Substitutions in a minibinder against an actinomycete oxidoreductase domain

The target is a pyridine nucleotide-disulphide oxidoreductase dimerisation domain-containing protein from Actinomycetes.

Target sequence: MVAARFDPRPDGAEPGPGVPRGLSRHAEAQAGPWSRYRATADAAAVPQVVFTRPQVAWVGRTEAEARSAGLDVAVLGYDLGSLAAASVTGEHYEGRVQVVVDRARDVLVGATFVGPDVADMLHAATVAVVSEVPLDRLWHAVPSYPTLSEVWLRLLEQDGR

Starting binder sequence: MTMLEKAYYRLTGDPTPDNIEEVAKAFKLIINQFGPDAPEYLGLSEEELKELLEEIEEIEKND

Predicted starting complex, target first:
């Protein structure tokens, strides 16, 4: 009997093709805290955030990119301001999520969040894209309530669930 | 009021952006990410979106 292996990860992988953008030494210092971490990430699942007002946070492919790659695409969207959590704050809250679905595989290939403080919402989408979570499985990941994570329920309902 | 300021007010409730170059970048990203759905989210007609894109381009030229 061969002994159980304790190494949880393969190593020796080259960085993804999206890493080299012609950064100078100064631009690399400004690439943010995750630049070293990207060496192990799937390039298609590297999250991006712009910390403006509103914030823009995205991972994966846009609708246009997915269609150009030949995927059979569904696009789902929802206004974050329509969620119960948005009205409970008592603030002016406008935001939107759009997700891009590969219909053949029933998985997310991209997501974009726009609005106040949406950067923290992006990680659930990053996990779904990286792990190729089927939408049928994502449907059972019950969001806490009332939170902006309720948007996941509303998005999947638009896909016929 | 420019088209950028109109859209910014709709999205934030604030009449004046603190940093117009950063907001222009954000709106350009929003338009790229949302594609055909961008006008509806921004509360703009297709003609108004065209004006917004021209304003963004002009702001970027002056950087």
């Amino acid at each position: 009997m061969v002994a159980a292996r304790f190494d949880p990860r393969p190593d020796g992988a080259e960085p993804g093709p999206g890493v080299p953008r012609g950064l100078s030494r100064h631009a690399e210092a400004q690439a943010g805290p995750w630049s070293r971490y990207r060496a192990t990430a799937d390039a298609a699942a590297v999250p991006q955030v712009v910390f403006t007002r509103p914030q823009v946070a995205w991972v994966g492919r846009t609708e246009a990119e997915a269609r150009s790659a030949g995927l059979d695409v569904a696009v789902l969207g929802y206004d974050l301001g329509s969620l119960a959590a948005a009205s409970v704050t008592g603030e002016h809250y406008e935001g939107r999520v759009q997700v891009v679905v590969d219909r053949a595989r029933d998985v997310l290939v991209g997501a974009t969040f726009v609005g106040p403080d949406v950067a923290d919402m992006l990680h659930a989408a990053t996990v779904a894209v990286v792990s190729e979570v089927p939408l049928d499985r994502l449907w059972h990941a019950v969001p806490s309530y009332p939170t902006l994570s309720e948007v996941w329920l509303r998005l999947l309902e638009q896909d016929g669930r | 009021m420019t088209m950028l300021e109109k859209a910014y007010y709709r999205l934030t409730g604030d009449p004046t952006p603190d940093n117009i170059e950063e907001v222009a970048k954000a709106f350009k990203l929003i338009i790229n990410q949302f594609g055909p759905d961008a006008p509806e989210y921004l509360g703009l007609s297709e003609e108004e979106l065209k004006e917004l894109l021209e304003e963004i381009e002009e702001i970027e030229k002056n950087d």

All structures and effects on binding described here come from computed models of the complex, and none has been measured.

The first candidate changes the binder's Leu11 to Phe, Asn32 to Phe and Asp37 to Glu. Leu11 rests on target Pro54, Asn32 grazes target Thr62, and Asp37 hydrogen-bonds to target Gln98. The variant shows sharply reduced predicted binding. It has no reliable placement on the target, so blame cannot be assigned, and the starting design remains the incumbent.

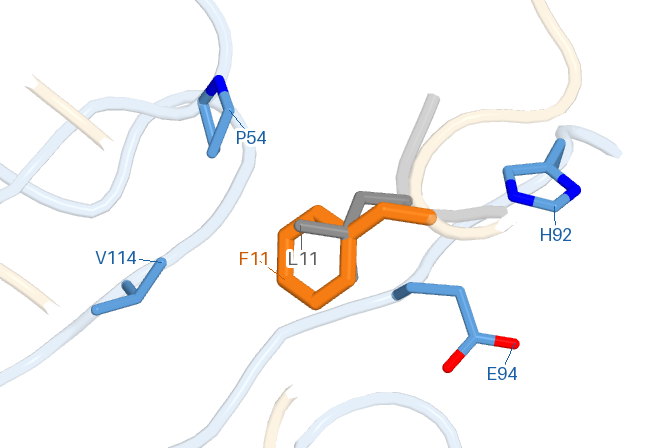
Leu11 to Phe overlaid near target Pro54 and His92, with the old side chain gray, the new one orange and target residues blue. The close-ups each come from a single predicted structure, whose polar contacts are dashed; a bond that most other predictions lack is treated as absent in the text.

The next candidate combines Leu11 to Phe with Gly13 to Ile and Phe34 to Tyr. Besides Leu11's contact with target Pro54, this involves Gly13's backbone hydrogen bond to target His92 and Phe34's seat against target Arg96, Gln98, Thr112 and Val114. These substitutions severely compromise predicted affinity. No convincing complex forms, perhaps because the loop needs glycine's flexibility or the larger side chains crowd the interface.

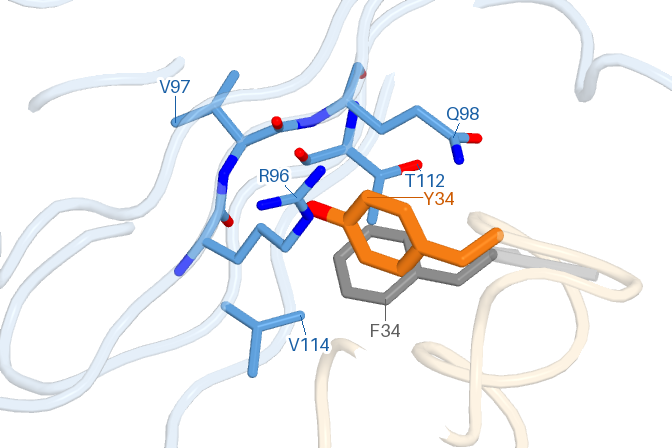
Phe34 to Tyr overlaid beside target Arg96, Gln98, Thr112 and Val114.

Arg10 to His, Asp14 to Gln and Glu22 to Arg come together. Arg10 has a backbone hydrogen bond to target His92, Asp14 forms a salt bridge with target Arg53, and Glu22 lies against target Thr52. The binder is expected to lose much affinity relative to the incumbent. Its position becomes uncertain; removing acids and adding an arginine near target Arg53 may be electrostatically unfavorable.

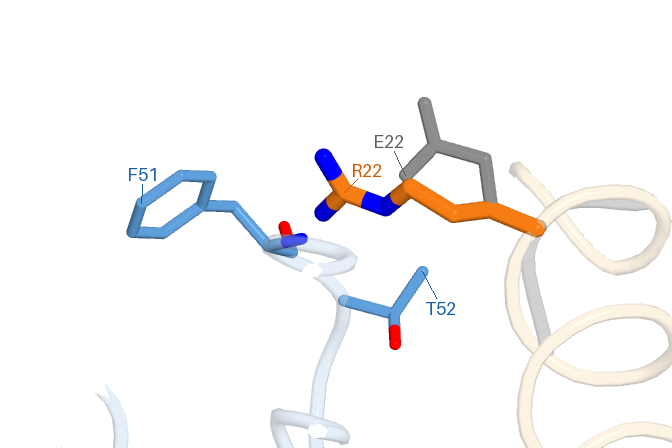
Glu22 to Arg overlaid near target Phe51 and Thr52.

Tyr8 to Phe alters a ring lying against target Arg53, while Gln33 to Val replaces a residue that contacts target Trp58 and hydrogen-bonds to target Thr112. This variant shows reduced binding in the model. The binder shifts, bringing Phe8 onto target Thr52 and Val33 against target Arg96, Gln98 and Thr112. The hydrogen bonds to target Thr112 and His92 disappear, and the missing polar groups may have helped hold the original orientation.

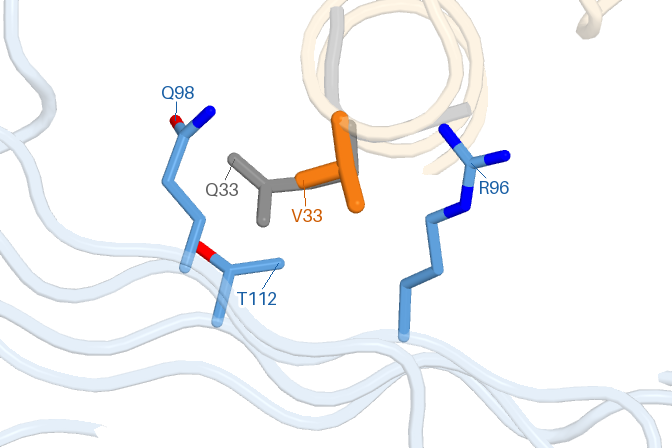
Gln33 to Val overlaid beside target Arg96, Gln98 and Thr112.

Another candidate carries Ala26 to Met, Gln33 to Asn and Tyr41 to Phe. Ala26 touches target Thr52, Gln33 bonds to target Thr112, and Tyr41 lies on target Gly95, Arg96 and Val114. The substitutions greatly boost predicted affinity, and this becomes the incumbent. Met26 reaches target Pro54 as well as Thr52, Asn33 keeps the hydrogen bond and meets target Thr62, and Phe41 keeps the tyrosine's partners. Tyr8 now hydrogen-bonds to target Arg53, though the bonds to target His92 are gone. Added nonpolar contact with the polar anchor preserved is a plausible explanation, but the credit cannot be divided.

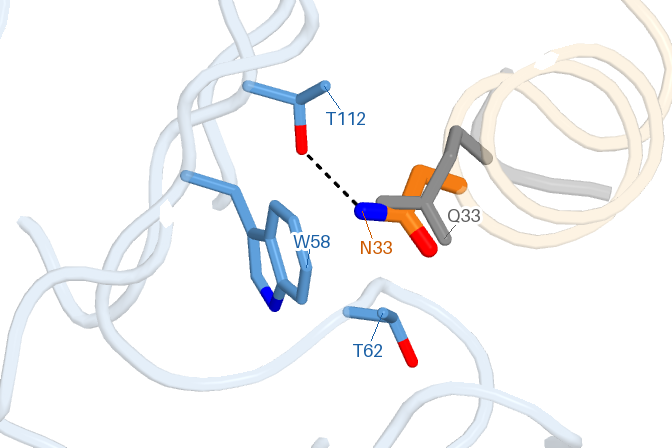
Gln33 to Asn beside target Trp58, Thr62 and Thr112.

Met26 to His and Phe34 to Glu replace the side chains covering the target's Thr52 and Pro54 and its patch around Val114, respectively. The prediction is a steep loss in affinity against the incumbent. No dependable binding mode emerges, probably because polar or charged groups are poor replacements for nonpolar packing.

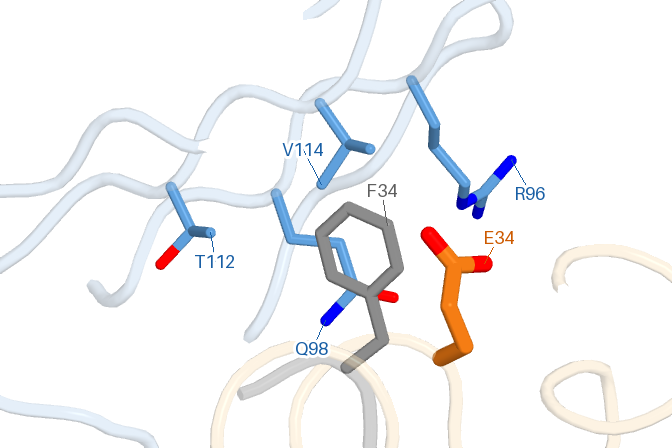
Phe34 to Glu beside target Arg96, Gln98, Thr112 and Val114.

Lys25 to Pro, Met26 to Tyr and Phe41 to Tyr follow. Lys25 only brushes target Val50, Met26 covers target Thr52 and Pro54, and Phe41 rests on target Gly95, Arg96 and Val114. The variant shows greatly reduced predicted binding and cannot be placed with confidence. Proline is the natural suspect, since it interrupts backbone hydrogen bonding in the second helix, whereas the starting design accommodated Tyr41.

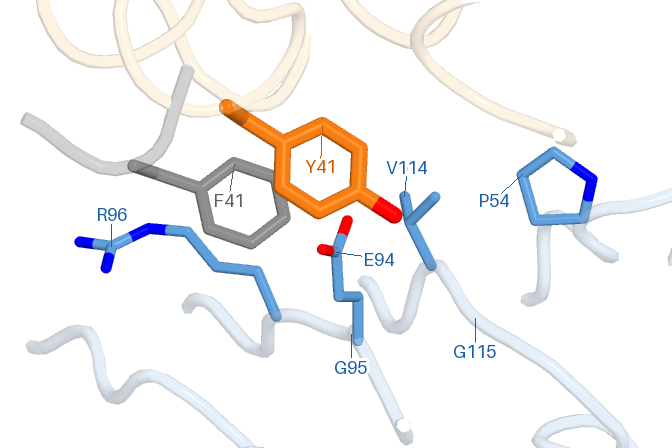
Phe41 to Tyr near target Gly95, Arg96 and Val114.

The next candidate makes Leu11 to Ile, Met26 to Phe and Phe41 to Met. The first two residues share target Pro54, while Phe41 lies over target Gly95, Arg96 and Val114. Computed affinity is badly compromised. Phe26 extends to target Val56 and Val114, but the binder's Ile30 loses target Val56, Ile11 leaves target Pro54, and Met41 leaves target Gly95. The new ring may be displacing its neighbors from useful contacts.

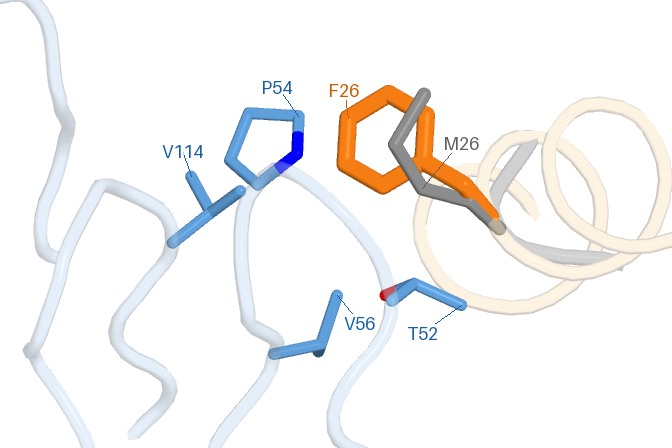
Met26 to Phe overlaid beside target Thr52, Pro54, Val56 and Val114.

Leu11 to Tyr, Lys25 to Leu and Phe34 to Glu involve the contact with target Pro54, the glancing one with target Val50, and the packing around target Val114. The binder is expected to fall far below the incumbent in affinity. Again the model finds no trustworthy arrangement with Glu34, consistent with a cost for burying charge there, although the other substitutions could contribute.

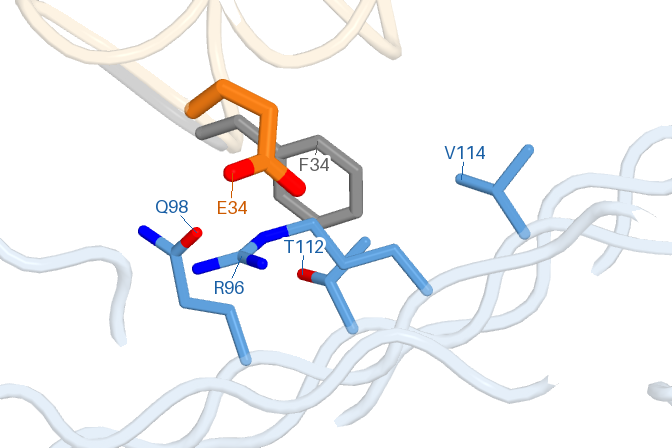
Phe34 to Glu overlaid near target Arg96, Gln98, Thr112 and Val114.

Met26 to Tyr is joined by Leu29 to Glu and Asp37 to Glu. Met26 sits on target Thr52 and Pro54, Leu29 on target Val50 and Trp58, and Asp37 is now only loosely near target Arg96 and Gln98. This variant shows much weaker modelled binding. Tyr26 spreads onto target Gln55, Val56 and Val114, and Glu37 forms a salt bridge with target Arg96. Glu29, however, loses target Val50 and puts a charge against target Trp58, which may outweigh those additions.

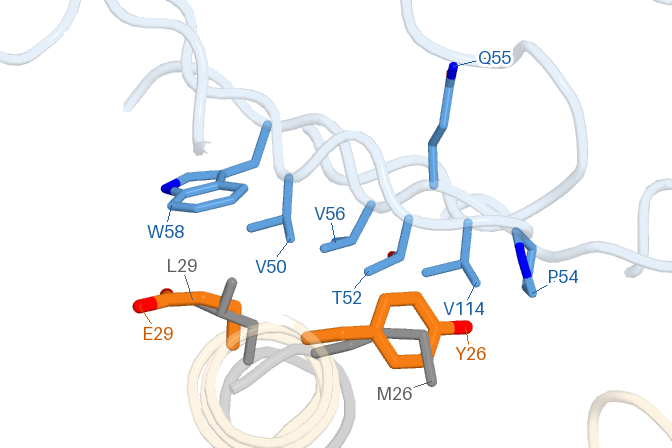
Met26 to Tyr and Leu29 to Glu near target Val50, Pro54, Val56 and Trp58.

Arg10 to Lys changes a residue that no longer has a lasting target contact, and Leu29 to Ala trims the side chain on target Val50 and Trp58. The pair boosts predicted affinity and is carried into the new incumbent. Ala29 contacts target Val56 and Trp58, and the binder's Asn33 settles against that tryptophan too, while Lys10 stays out of contact. The smaller residue may let the helix sit closer, although it is not tested alone.

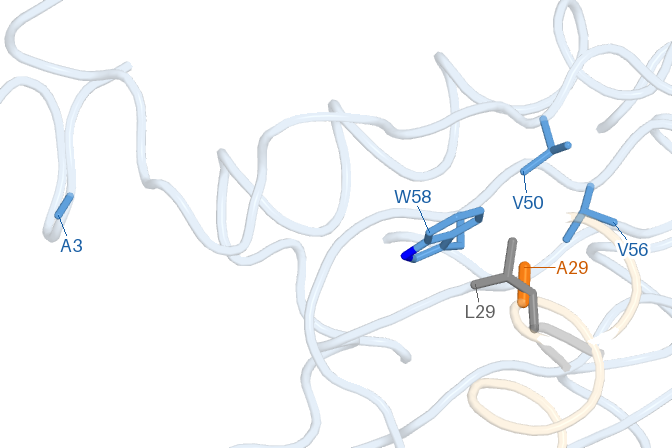
Leu29 to Ala beside target Val50, Val56 and Trp58.

Leu11 to Ala and Met26 to Leu alter the residues flanking target Pro54. A large loss in affinity relative to the incumbent is predicted. Leu26 retains target Thr52 and Pro54 and adds Val56, but Ala11 makes no consistent contact, and the binder's Asp37 slips off target Gln98. Uncovering one side of the proline is a likely cost, and branched leucine may also fit less well than methionine.

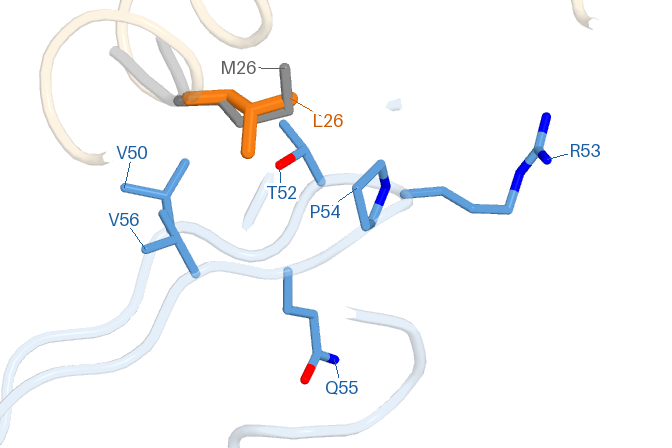
Met26 to Leu beside target Thr52, Pro54 and Val56.

Phe34 to Thr and Phe41 to Val replace the rings that share target Arg96 and Val114. The variant shows greatly reduced computed binding. Thr34 keeps only target Gln98, Val41 scarcely reaches target Arg96, and the binder's Asn33 loses its hydrogen bond to target Thr112. These short, branched side chains appear unable to cover the patch.

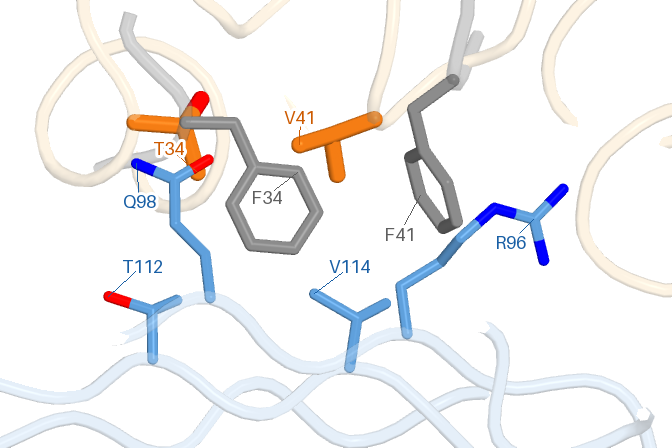
Phe34 to Thr and Phe41 to Val beside target Arg96, Gln98, Thr112 and Val114.

Glu22 to Asp shortens a residue now just skimming target Val50 and Thr52, and Phe34 to Leu changes the ring on target Arg96, Gln98, Thr112 and Val114. These substitutions essentially spare predicted affinity, and the incumbent stays. Asp22 remains peripheral. Leu34 gives up target Arg96 and Val114 but holds Gln98 and Thr112, with a backbone hydrogen bond to the glutamine, and Phe41 regains target Gly95. A sizeable aliphatic residue therefore seems adequate at 34, at least with Phe41 nearby.

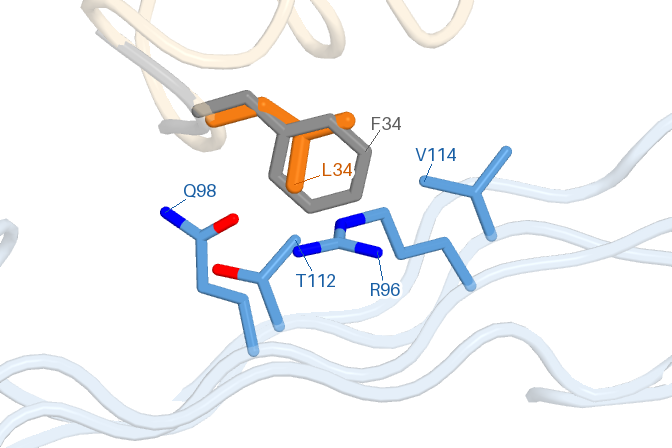
Phe34 to Leu beside target Arg96, Gln98, Thr112 and Val114.

Asn32 to Ser and Asp37 to Glu affect a faint contact with target Thr62 and a closer one with target Gln98. The binder is expected to show a loss in affinity against the incumbent. Ser32 remains marginal, and Glu37 exchanges target Gln98 for a salt bridge with target Arg96. The contacts do not readily explain the decline, though exposed salt bridges often repay little of their cost in desolvation.

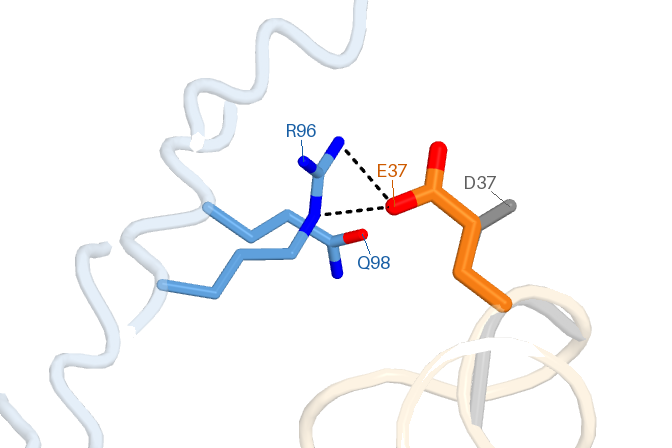
Asp37 to Glu overlaid beside target Arg96 and Gln98.

Ile30 to Leu, Phe34 to Tyr and Asp37 to Leu come next. Ile30 nestles against target Val56 and Val114, while Phe34 and Asp37 both meet target Gln98. The variant shows far poorer predicted binding. No credible complex is obtained, as in the earlier candidate with Tyr34, so the hydroxyl may be hard to accommodate, but either leucine could also be responsible.

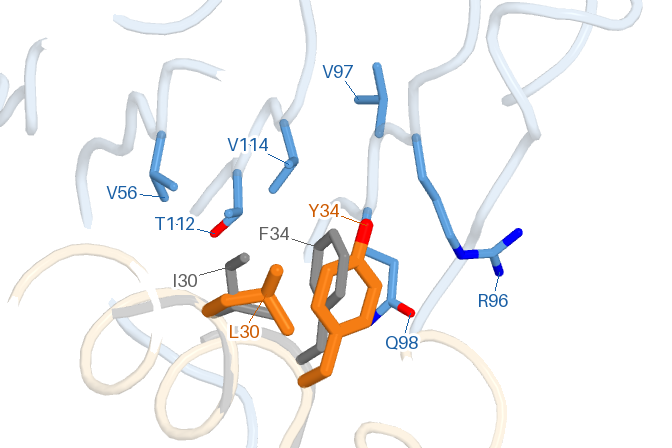
Phe34 to Tyr and Ile30 to Leu overlaid near target Val56, Gln98 and Val114.

Glu22 to Asp is paired with Val23 to Ala, both at residues that lightly touch target Thr52. The substitutions leave modelled affinity about where it was, and the incumbent is retained. Both new side chains stay at the margin, suggesting that little depends on their size. A salt bridge appears between the binder's Asp18 and target Arg53 without evident benefit.

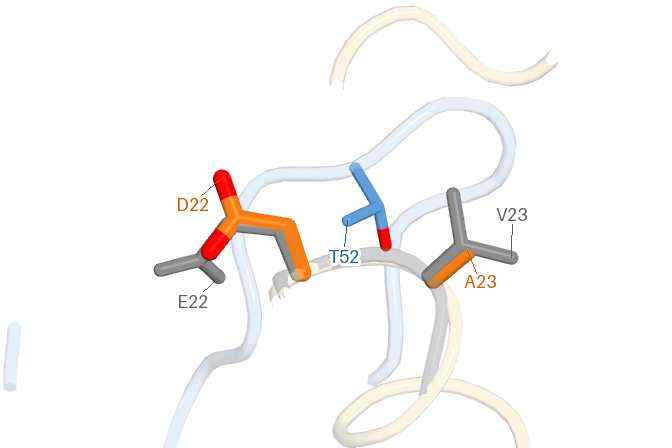
Glu22 to Asp and Val23 to Ala overlaid near target Thr52.

Tyr8 to Trp replaces a residue hydrogen-bonded to the backbone of target Arg53, and Phe41 to Ile replaces the ring on target Arg96 and Val114. The prediction is a large loss in affinity relative to the incumbent. Trp8 makes only slight contact with that arginine, Ile41 loses target Val114, and Asp37 leaves target Gln98. The missing hydroxyl and the reduced nonpolar coverage could each account for it.

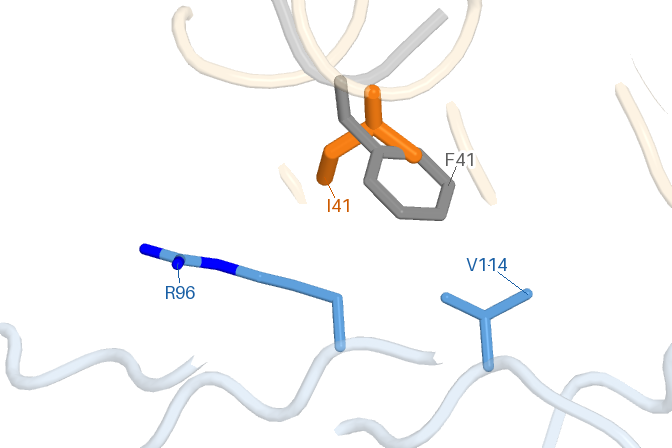
Phe41 to Ile beside target Arg96 and Val114.

The best design overall carries Arg10 to Lys, Ala26 to Met, Leu29 to Ala, Gln33 to Asn and Tyr41 to Phe. Its interface is confidently modelled, and its predicted binding is far better than that of the starting design.

Final binder sequence: MTMLEKAYYKLTGDPTPDNIEEVAKMFKAIINNFGPDAPEFLGLSEEELKELLEEIEEIEKND

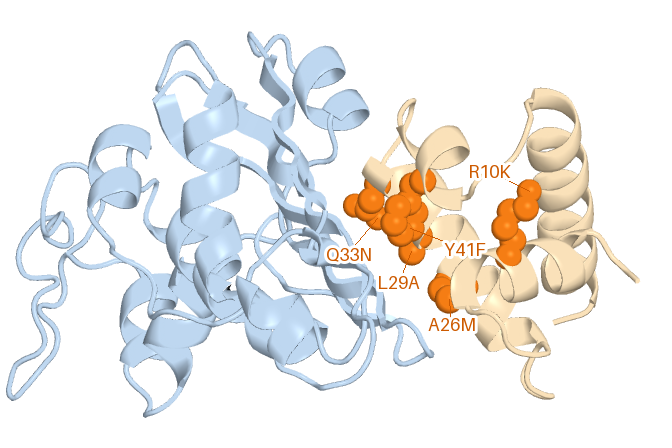
The final complex, with the target pale blue, the binder pale orange and the side chains that differ from the start as orange spheres.

The predictions favor a binder that covers the target's strands and adjoining loop with well-fitted nonpolar side chains. Leu11 and flexible Met26 flank target Pro54, a small Ala29 sits against target Val56 and Trp58, and Ile30 spans target Val56 and Val114. Position 34 suits Phe or Leu near target Gln98 and Thr112, and position 41 suits an aromatic ring, preferably Phe, over target Arg96 and Val114. The favored polar anchors are Tyr8 and Asp14 at target Arg53, Asn33 at target Thr112, and a short Asp37 beside target Gln98. Positions 22 and 23 tolerate modest trimming.

Because the substitutions come in groups, the cautions are provisional. The predictions disfavor charge at 29 or 34, rings at 26, replacing Leu11, short branched residues at 34 and 41, and proline in the second helix. Extra contacts, including a salt bridge to target Arg96, do not by themselves bring better predicted binding.